# Helical miniproteins against a TetR family regulator

The target was a TetR family transcriptional regulator from Actinomycetes, possibly a single domain of it: MTRDVPPRASGTRETGRRPRSDATRNMDLLVAAARTLFDERGTDVPLDEIARRARVGNATLYRNFPSRGDLLVAVYSEEVDAVLGQGAALLETSPPEEALFTWLDLFVVHVATRRPLALAAISHEPDERRGELAERWHAMMRSTMAALLAPAQEAGAVRRDLTAVDLLALTNATALASTDPSDAVRLMHVLRSGVETRSDAHP

The starting binder was a 71-residue miniprotein: SGRSAEEILDDLVKNARNPEALKEIAKGLTPEDAVAVQKEYFERGDEGSADYYFAFFFLFFVLPYYLKHNQ

Backbone model:
């Protein structure tokens, strides 16, 4: 047999490569279609319908998202990214203590309401994409708390004996104790009253 | 639970890629356990492995909702 290995005759010249591959574009189309359909009809929408809406073949869908759980993580991870990434923007427009508690309110609501992501995460083993998300979210959560808490304490608006870990633990406990997102926000208001200092109330 | 937050966190990290194992660990946890483990996670400061980040994902974005759903 003379047919051993295909030739690898490459390439003296390489035209500029597009910044996104066809695989990346197909993923973006699938996620966008899924988000729309999940918002309209819930998360039980048939995957074939999502592929059809995205104008992407079924084989391509399953190659990019082997399970519904993988697609759910991809769709709802953008909400987590938005919540975790807002801390710096909040500091640009708000006093430090307001930025801190606005961000904690967003976080507690997110923890209280993220049923689709939780269900997706316990359905299938994580892939490399989920690992990258987890690492990024870990870094964002730590940096956001560091950026928000210290300035609020330096401004005299929040007790100096609290750590970022204390506040995150209290926020999570609030989400667990809550019955729904509005109850979580109400409980965060109570927590805020206990940790905030108001110098104008007493000279 | 009769297990320390450190022991629970070690178990989560060891099993961080295994959904069935994570479900079994979660069955044994109370909300008080979950909060204690979250605190232990940040106090530990071991940030070097993918399993540590997968445990973070589960602990902060899955477990609280799972506990409310399964009670």

The site lay mostly on the target's helices. It combined a largely nonpolar surface, including A118, I122, W137 and M141, with polar residues such as E135, H138 and R142 and a loop around P126. The binder laid its aromatic-rich helix 4 across this surface. Helix 3 met the target near V165 and N172, while helix 2 and the loop before it reached the stretch from I122 to P126.

All structures and binding outcomes described here were computed, not measured. Each mutant carried one replacement in the binder and was compared with the best design so far.

## Helix 4 and the target surface from R115 to G131

The first mutant, V62Y, changed a helix 4 valine that rested against the target's A118. The result was a large predicted loss, and the mutant could not be placed on the target with confidence. A partner as small as alanine lets a helix approach closely, so there was probably too little room for a tyrosine ring.

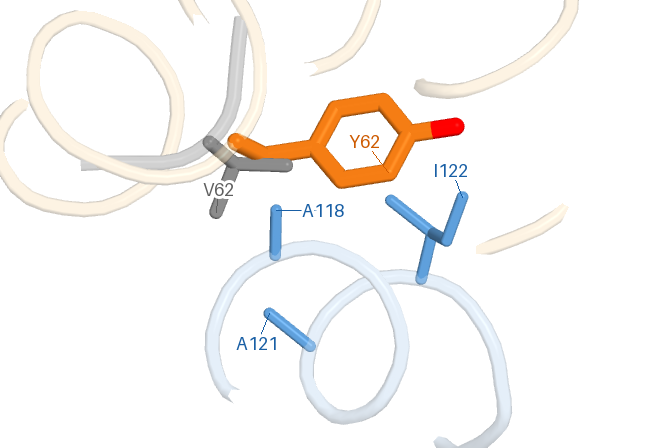
V62Y, overlaid on the earlier pose near target A118, A121 and I122, with the old side chain gray, the new one orange and target residues blue. Dashes in these pictures mark polar contacts in a single prediction; the discussion ignores those that don't recur across predictions.

H69E put an acid near the end of helix 4, where the histidine had made no consistent contact with the target. This mutant ranked worse. E69 formed a salt bridge with target R115, and binder F57 and V62 picked up contacts, but binder Q38 lost its hydrogen bond to N172, while K23 and V35 slipped off I122 and A173. The new ion pair may have come at the price of a shift in the binder's seating.

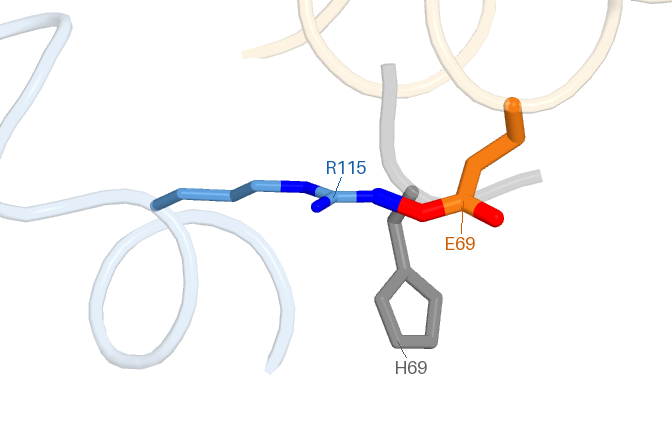
H69E beside target R115.

In F58E, the residue exchanged was a helix 4 phenylalanine lying against the target's I122. The change was expected to hurt severely, and it left no reliable binding mode. Isoleucine offers a carboxylate neither a countercharge nor a hydrogen bond, so glutamate probably gave up a hydrophobic contact and added the cost of shedding water.

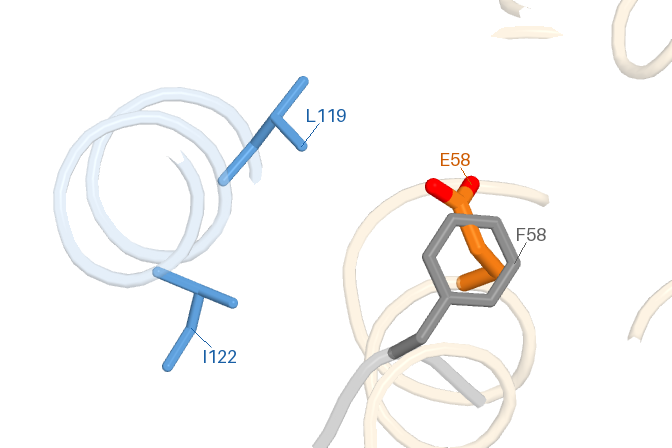
F58E with target L119 and I122.

F54L altered a phenylalanine earlier in the same helix, which touched target P126, R130 and G131. It brought a predicted gain and became the best design so far. Leucine kept the same partners, although binder F57 lost touch with A134 and F61 with W137. The contacts alone did not explain the gain; perhaps a smaller side chain that favors helices settled more easily beside the target's loop.

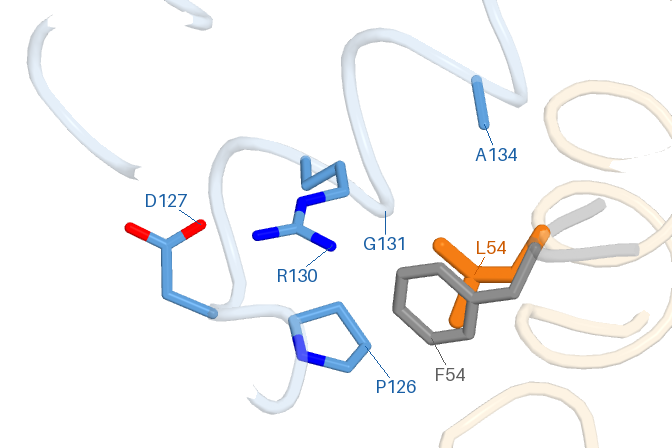
F54L among target P126, D127, R130, G131 and A134.

## The H138 region and the flank at I122

With L54 carried forward, Y41I replaced a helix 3 tyrosine that both leaned on the target's H138 and hydrogen-bonded to it. The mutant ranked far worse and yielded no dependable complex. Isoleucine has neither a flat ring nor a hydroxyl, and its branched shape is less suited to a helix than that of leucine, so several properties could have contributed.

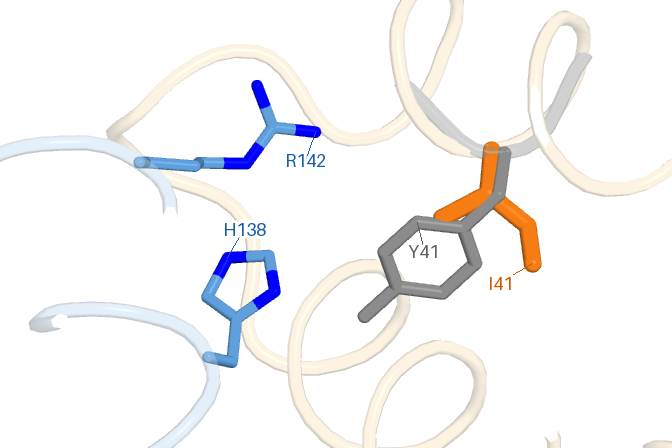
Y41I, overlaid on the earlier pose, with target H138 and R142.

P19F concerned the proline near the start of helix 2, which nestled against target I122, H124 and E125. A large predicted loss followed, with the binder's position left uncertain. Proline is compact and suits the first turn of a helix. Phenylalanine may have crowded the target's loop, loosened the binder's local structure, or both.

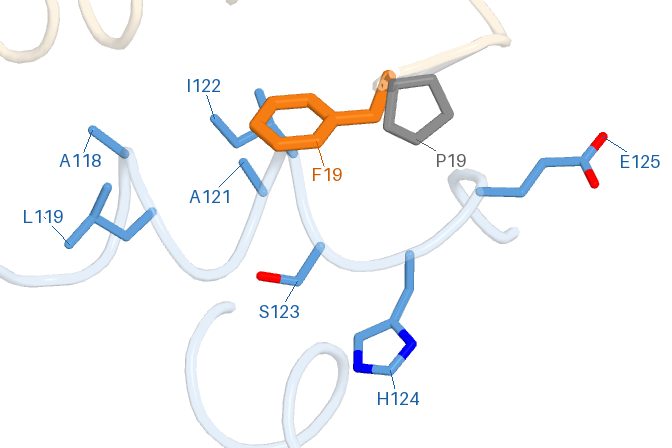
P19F, overlaid on the earlier pose, near target A118, I122, H124 and E125.

F56 of helix 4 sat against the target's W137, H138 and M141, and F56M exchanged it for methionine. This was expected to hurt badly, and no convincing arrangement of the two proteins emerged. Methionine is hydrophobic and fairly large, which suggested that the position depended on something more specific, plausibly a rigid, flat ring.

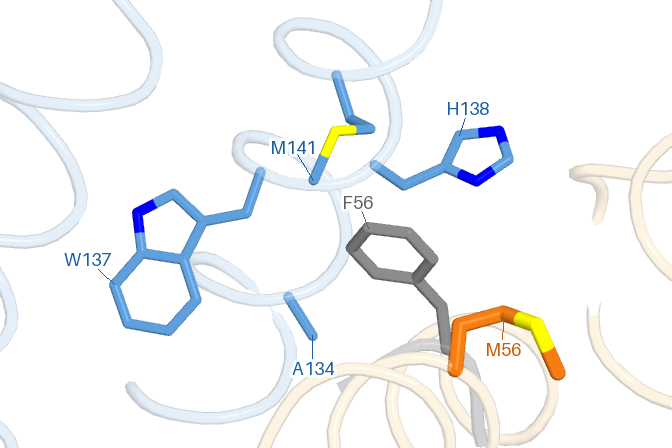
F56M, overlaid on the earlier pose, with target A134, W137, H138 and M141.

F42Y added a hydroxyl to a helix 3 phenylalanine that contacted target M141, R142, V165 and L168, and whose backbone hydrogen-bonded to R142. The mutant ranked far worse, without a trustworthy docked structure. The ring's surroundings were mostly nonpolar, so the hydroxyl may have pointed where it found no partner or no room.

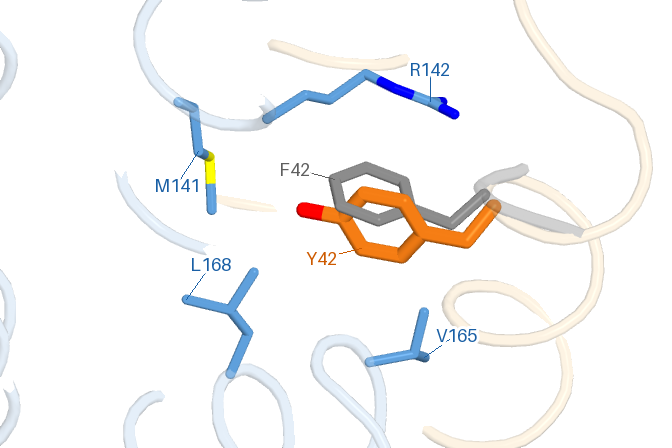
F42Y among target M141, R142, V165 and L168.

V62Q returned to the binder valine facing the target's A118. It gave a large predicted loss, and the binding mode became unclear. Glutamine and tyrosine are both longer and more polar than valine. Together they pointed to a tight, nonpolar spot, though they could not separate the effect of size from that of polarity.

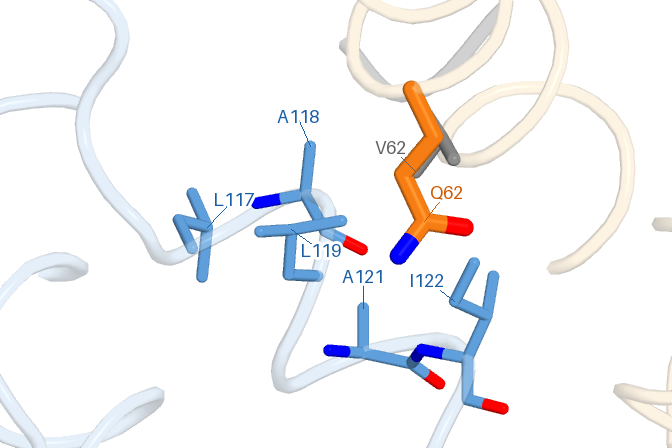
V62Q, overlaid on the earlier pose, near target L117, A118, L119 and I122.

## The surface around W137 and M141

F42W placed tryptophan at the helix 3 position where phenylalanine met target M141, R142, V165 and L168. This replacement was expected to help, and the mutant, now F42W/F54L, became the best design so far. W42 lay against the same residues, though without the backbone hydrogen bond to R142. Its broader ring probably covered the patch more fully. Since tryptophan is larger than tyrosine, bulk alone was an unlikely cause of the F42Y result, leaving the hydroxyl as the likelier one.

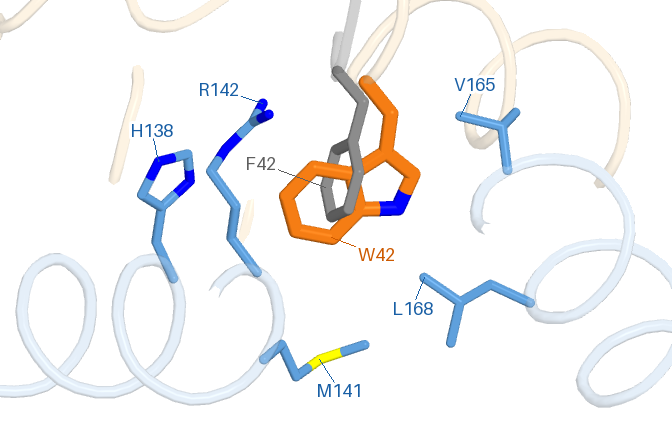
F42W among target H138, M141, R142, V165 and L168.

On this new background, F56A removed the binder ring that touched target W137, H138 and M141. The predicted loss was large, and the complex was no longer well defined. Alanine suits helices, but its methyl group presumably left an unfilled gap in the middle of the interface.

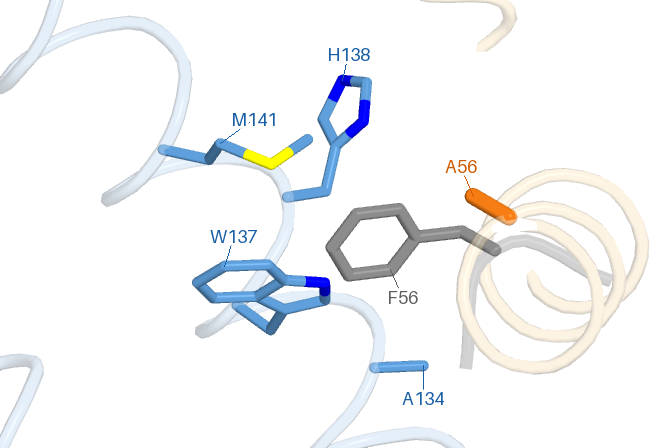
F56A with target A134, W137, H138 and M141.

F61M changed a helix 4 phenylalanine that by then reached target V80, F107, H110, W137 and M141. The mutant ranked worse. Methionine only grazed V80, F107, A118 and M141, and no longer met H110 or W137. A slim, flexible chain apparently filled this aromatic-lined pocket less well than the ring had.

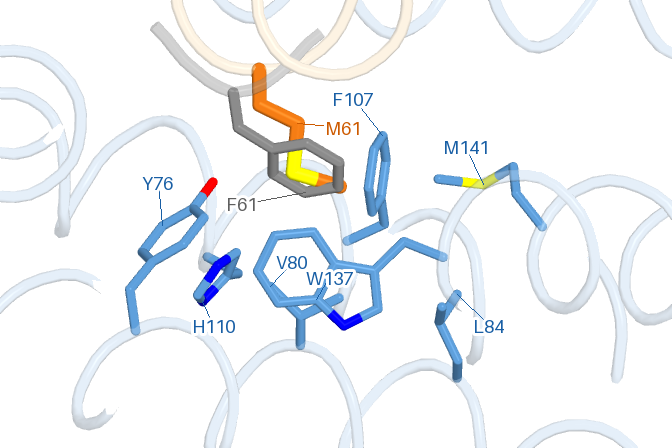
F61M among target V80, F107, H110, W137 and M141.

## The P126 loop and the helix carrying E135

R17F replaced an arginine in the binder loop before helix 2, where it lay against the target's P126. The change was expected to hurt greatly, and no credible placement was found. The contact with P126 did not account for so large an effect. Arginine's charge may have suited the acidic neighborhood of target E125 and D127, although no salt bridge had been seen there.

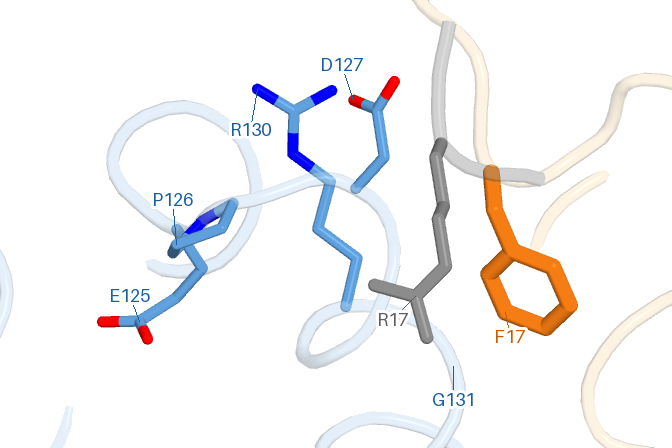
R17F near target E125, P126, D127 and R130.

Y53R exchanged a helix 4 tyrosine that covered target A134, E135 and H138. The outcome was a predicted loss. Arginine retained those neighbors and added a salt bridge with E135, while farther along the helix binder K68 lost a hydrogen bond to S178. An ion pair that competes with water may have been worth less than the ring's broad contact.

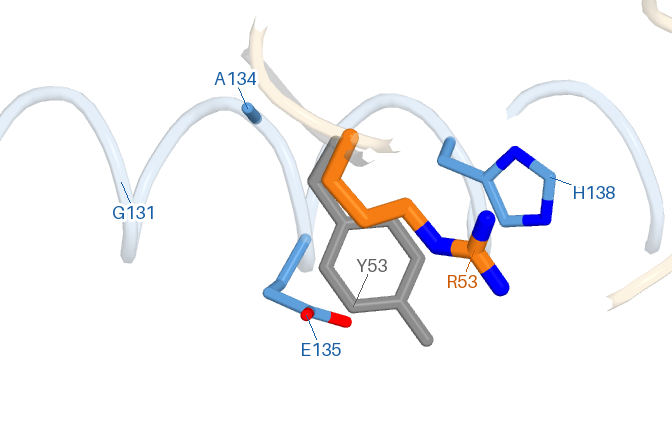
Y53R with target G131, A134, E135 and H138.

## Helix 4 on either side of W137

F56L put leucine in place of the binder phenylalanine that met target W137, H138 and M141. It ranked far worse, and its position on the target was unresolved. Methionine, alanine and leucine had thus all fared alike here, which suggested a need for the aromatic ring itself. The same exchange had been expected to help at position 54, showing how much its effect depended on the surroundings.

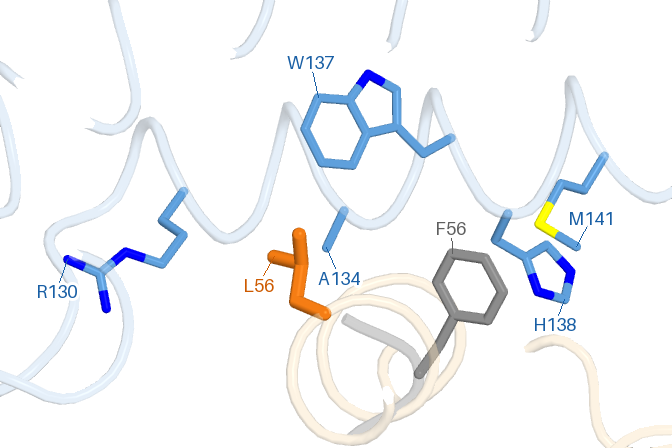
F56L, overlaid on the earlier pose, with target A134, W137, H138 and M141.

F61Y gave a hydroxyl to the binder ring lodged among target V80, F107, H110, W137 and M141. A large predicted loss resulted, with no confidently modelled complex. The hydroxyl probably met a closely fitted, mostly nonpolar wall. Taken with F61M, this implied that the pocket preferred a side chain both aromatic and nonpolar.

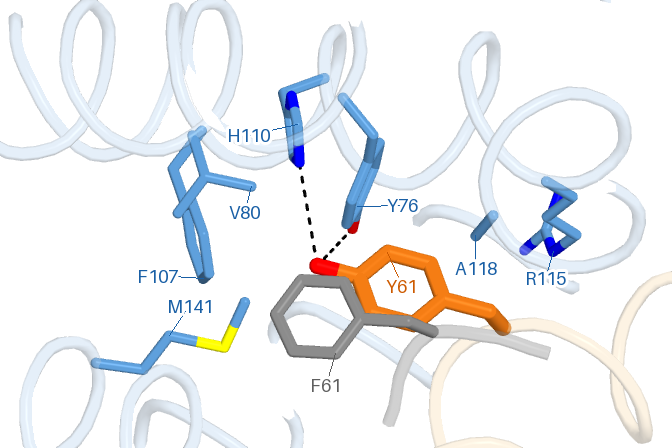
F61Y among target Y76, V80, F107, H110 and M141.

F57V shortened a helix 4 side chain that spanned target L117, A121, R130, A134 and W137. The mutant ranked about the same and was not carried forward. Valine kept only A134 and W137, and binder K68 lost a hydrogen bond to S178. Meanwhile binder L54, F60 and P64 gained contacts with A134, L168 and N172, respectively. Small adjustments may have compensated, and a wide spread of contacts evidently did not make a residue indispensable.

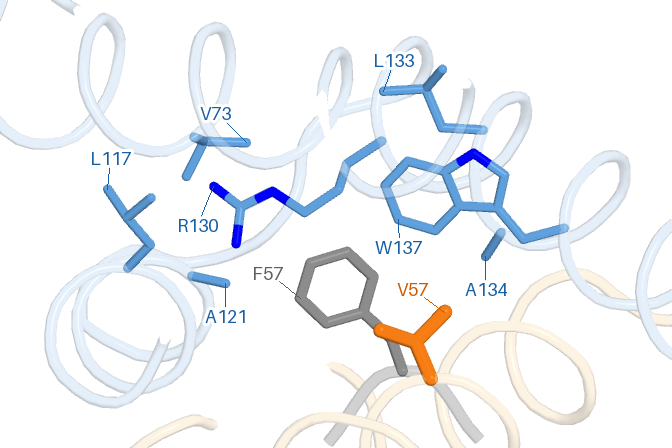
F57V among target L117, A121, R130, A134 and W137.

## What the target asks of a binder

The best design overall was F42W/F54L, which ranked far better than the starting binder and had a confidently predicted interface. Its sequence was: SGRSAEEILDDLVKNARNPEALKEIAKGLTPEDAVAVQKEYWERGDEGSADYYLAFFFLFFVLPYYLKHNQ

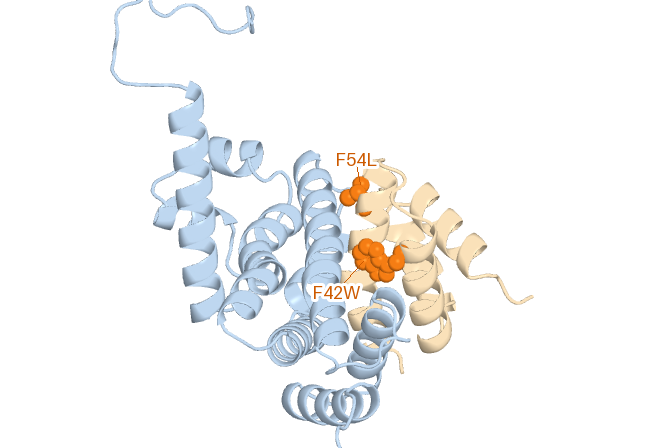
The final complex, with the target pale blue, the binder pale orange and the replaced side chains W42 and L54 as orange spheres.

The predictions favored an interface carried by well-fitted aromatic side chains. Among the residues tried, phenylalanine was preferred at binder position 56, against target W137, H138 and M141, and at 61, in the pocket containing V80 and F107. Position 42 did best with tryptophan over target M141, V165 and L168. Tyrosine was favored at 41 and 53, both beside the target's H138.

Elsewhere the predictions favored nonpolar side chains matched to the available space: leucine at binder position 54 near the target's P126, valine at 62 opposite A118, and phenylalanine at 58 against I122. On the flank, binder P19 and R17 were best retained, though each was tested against phenylalanine alone. Position 57 accepted either phenylalanine or valine.

The changes to avoid, by these predictions, were a ring hydroxyl at 42 or 61, a nonaromatic side chain at 56 or 61, a longer and more polar residue at 62, and an acid facing the target's I122. New salt bridges to target R115 or E135 came with predicted losses, so the modelled surface rewarded close shape matching more than added charge pairs.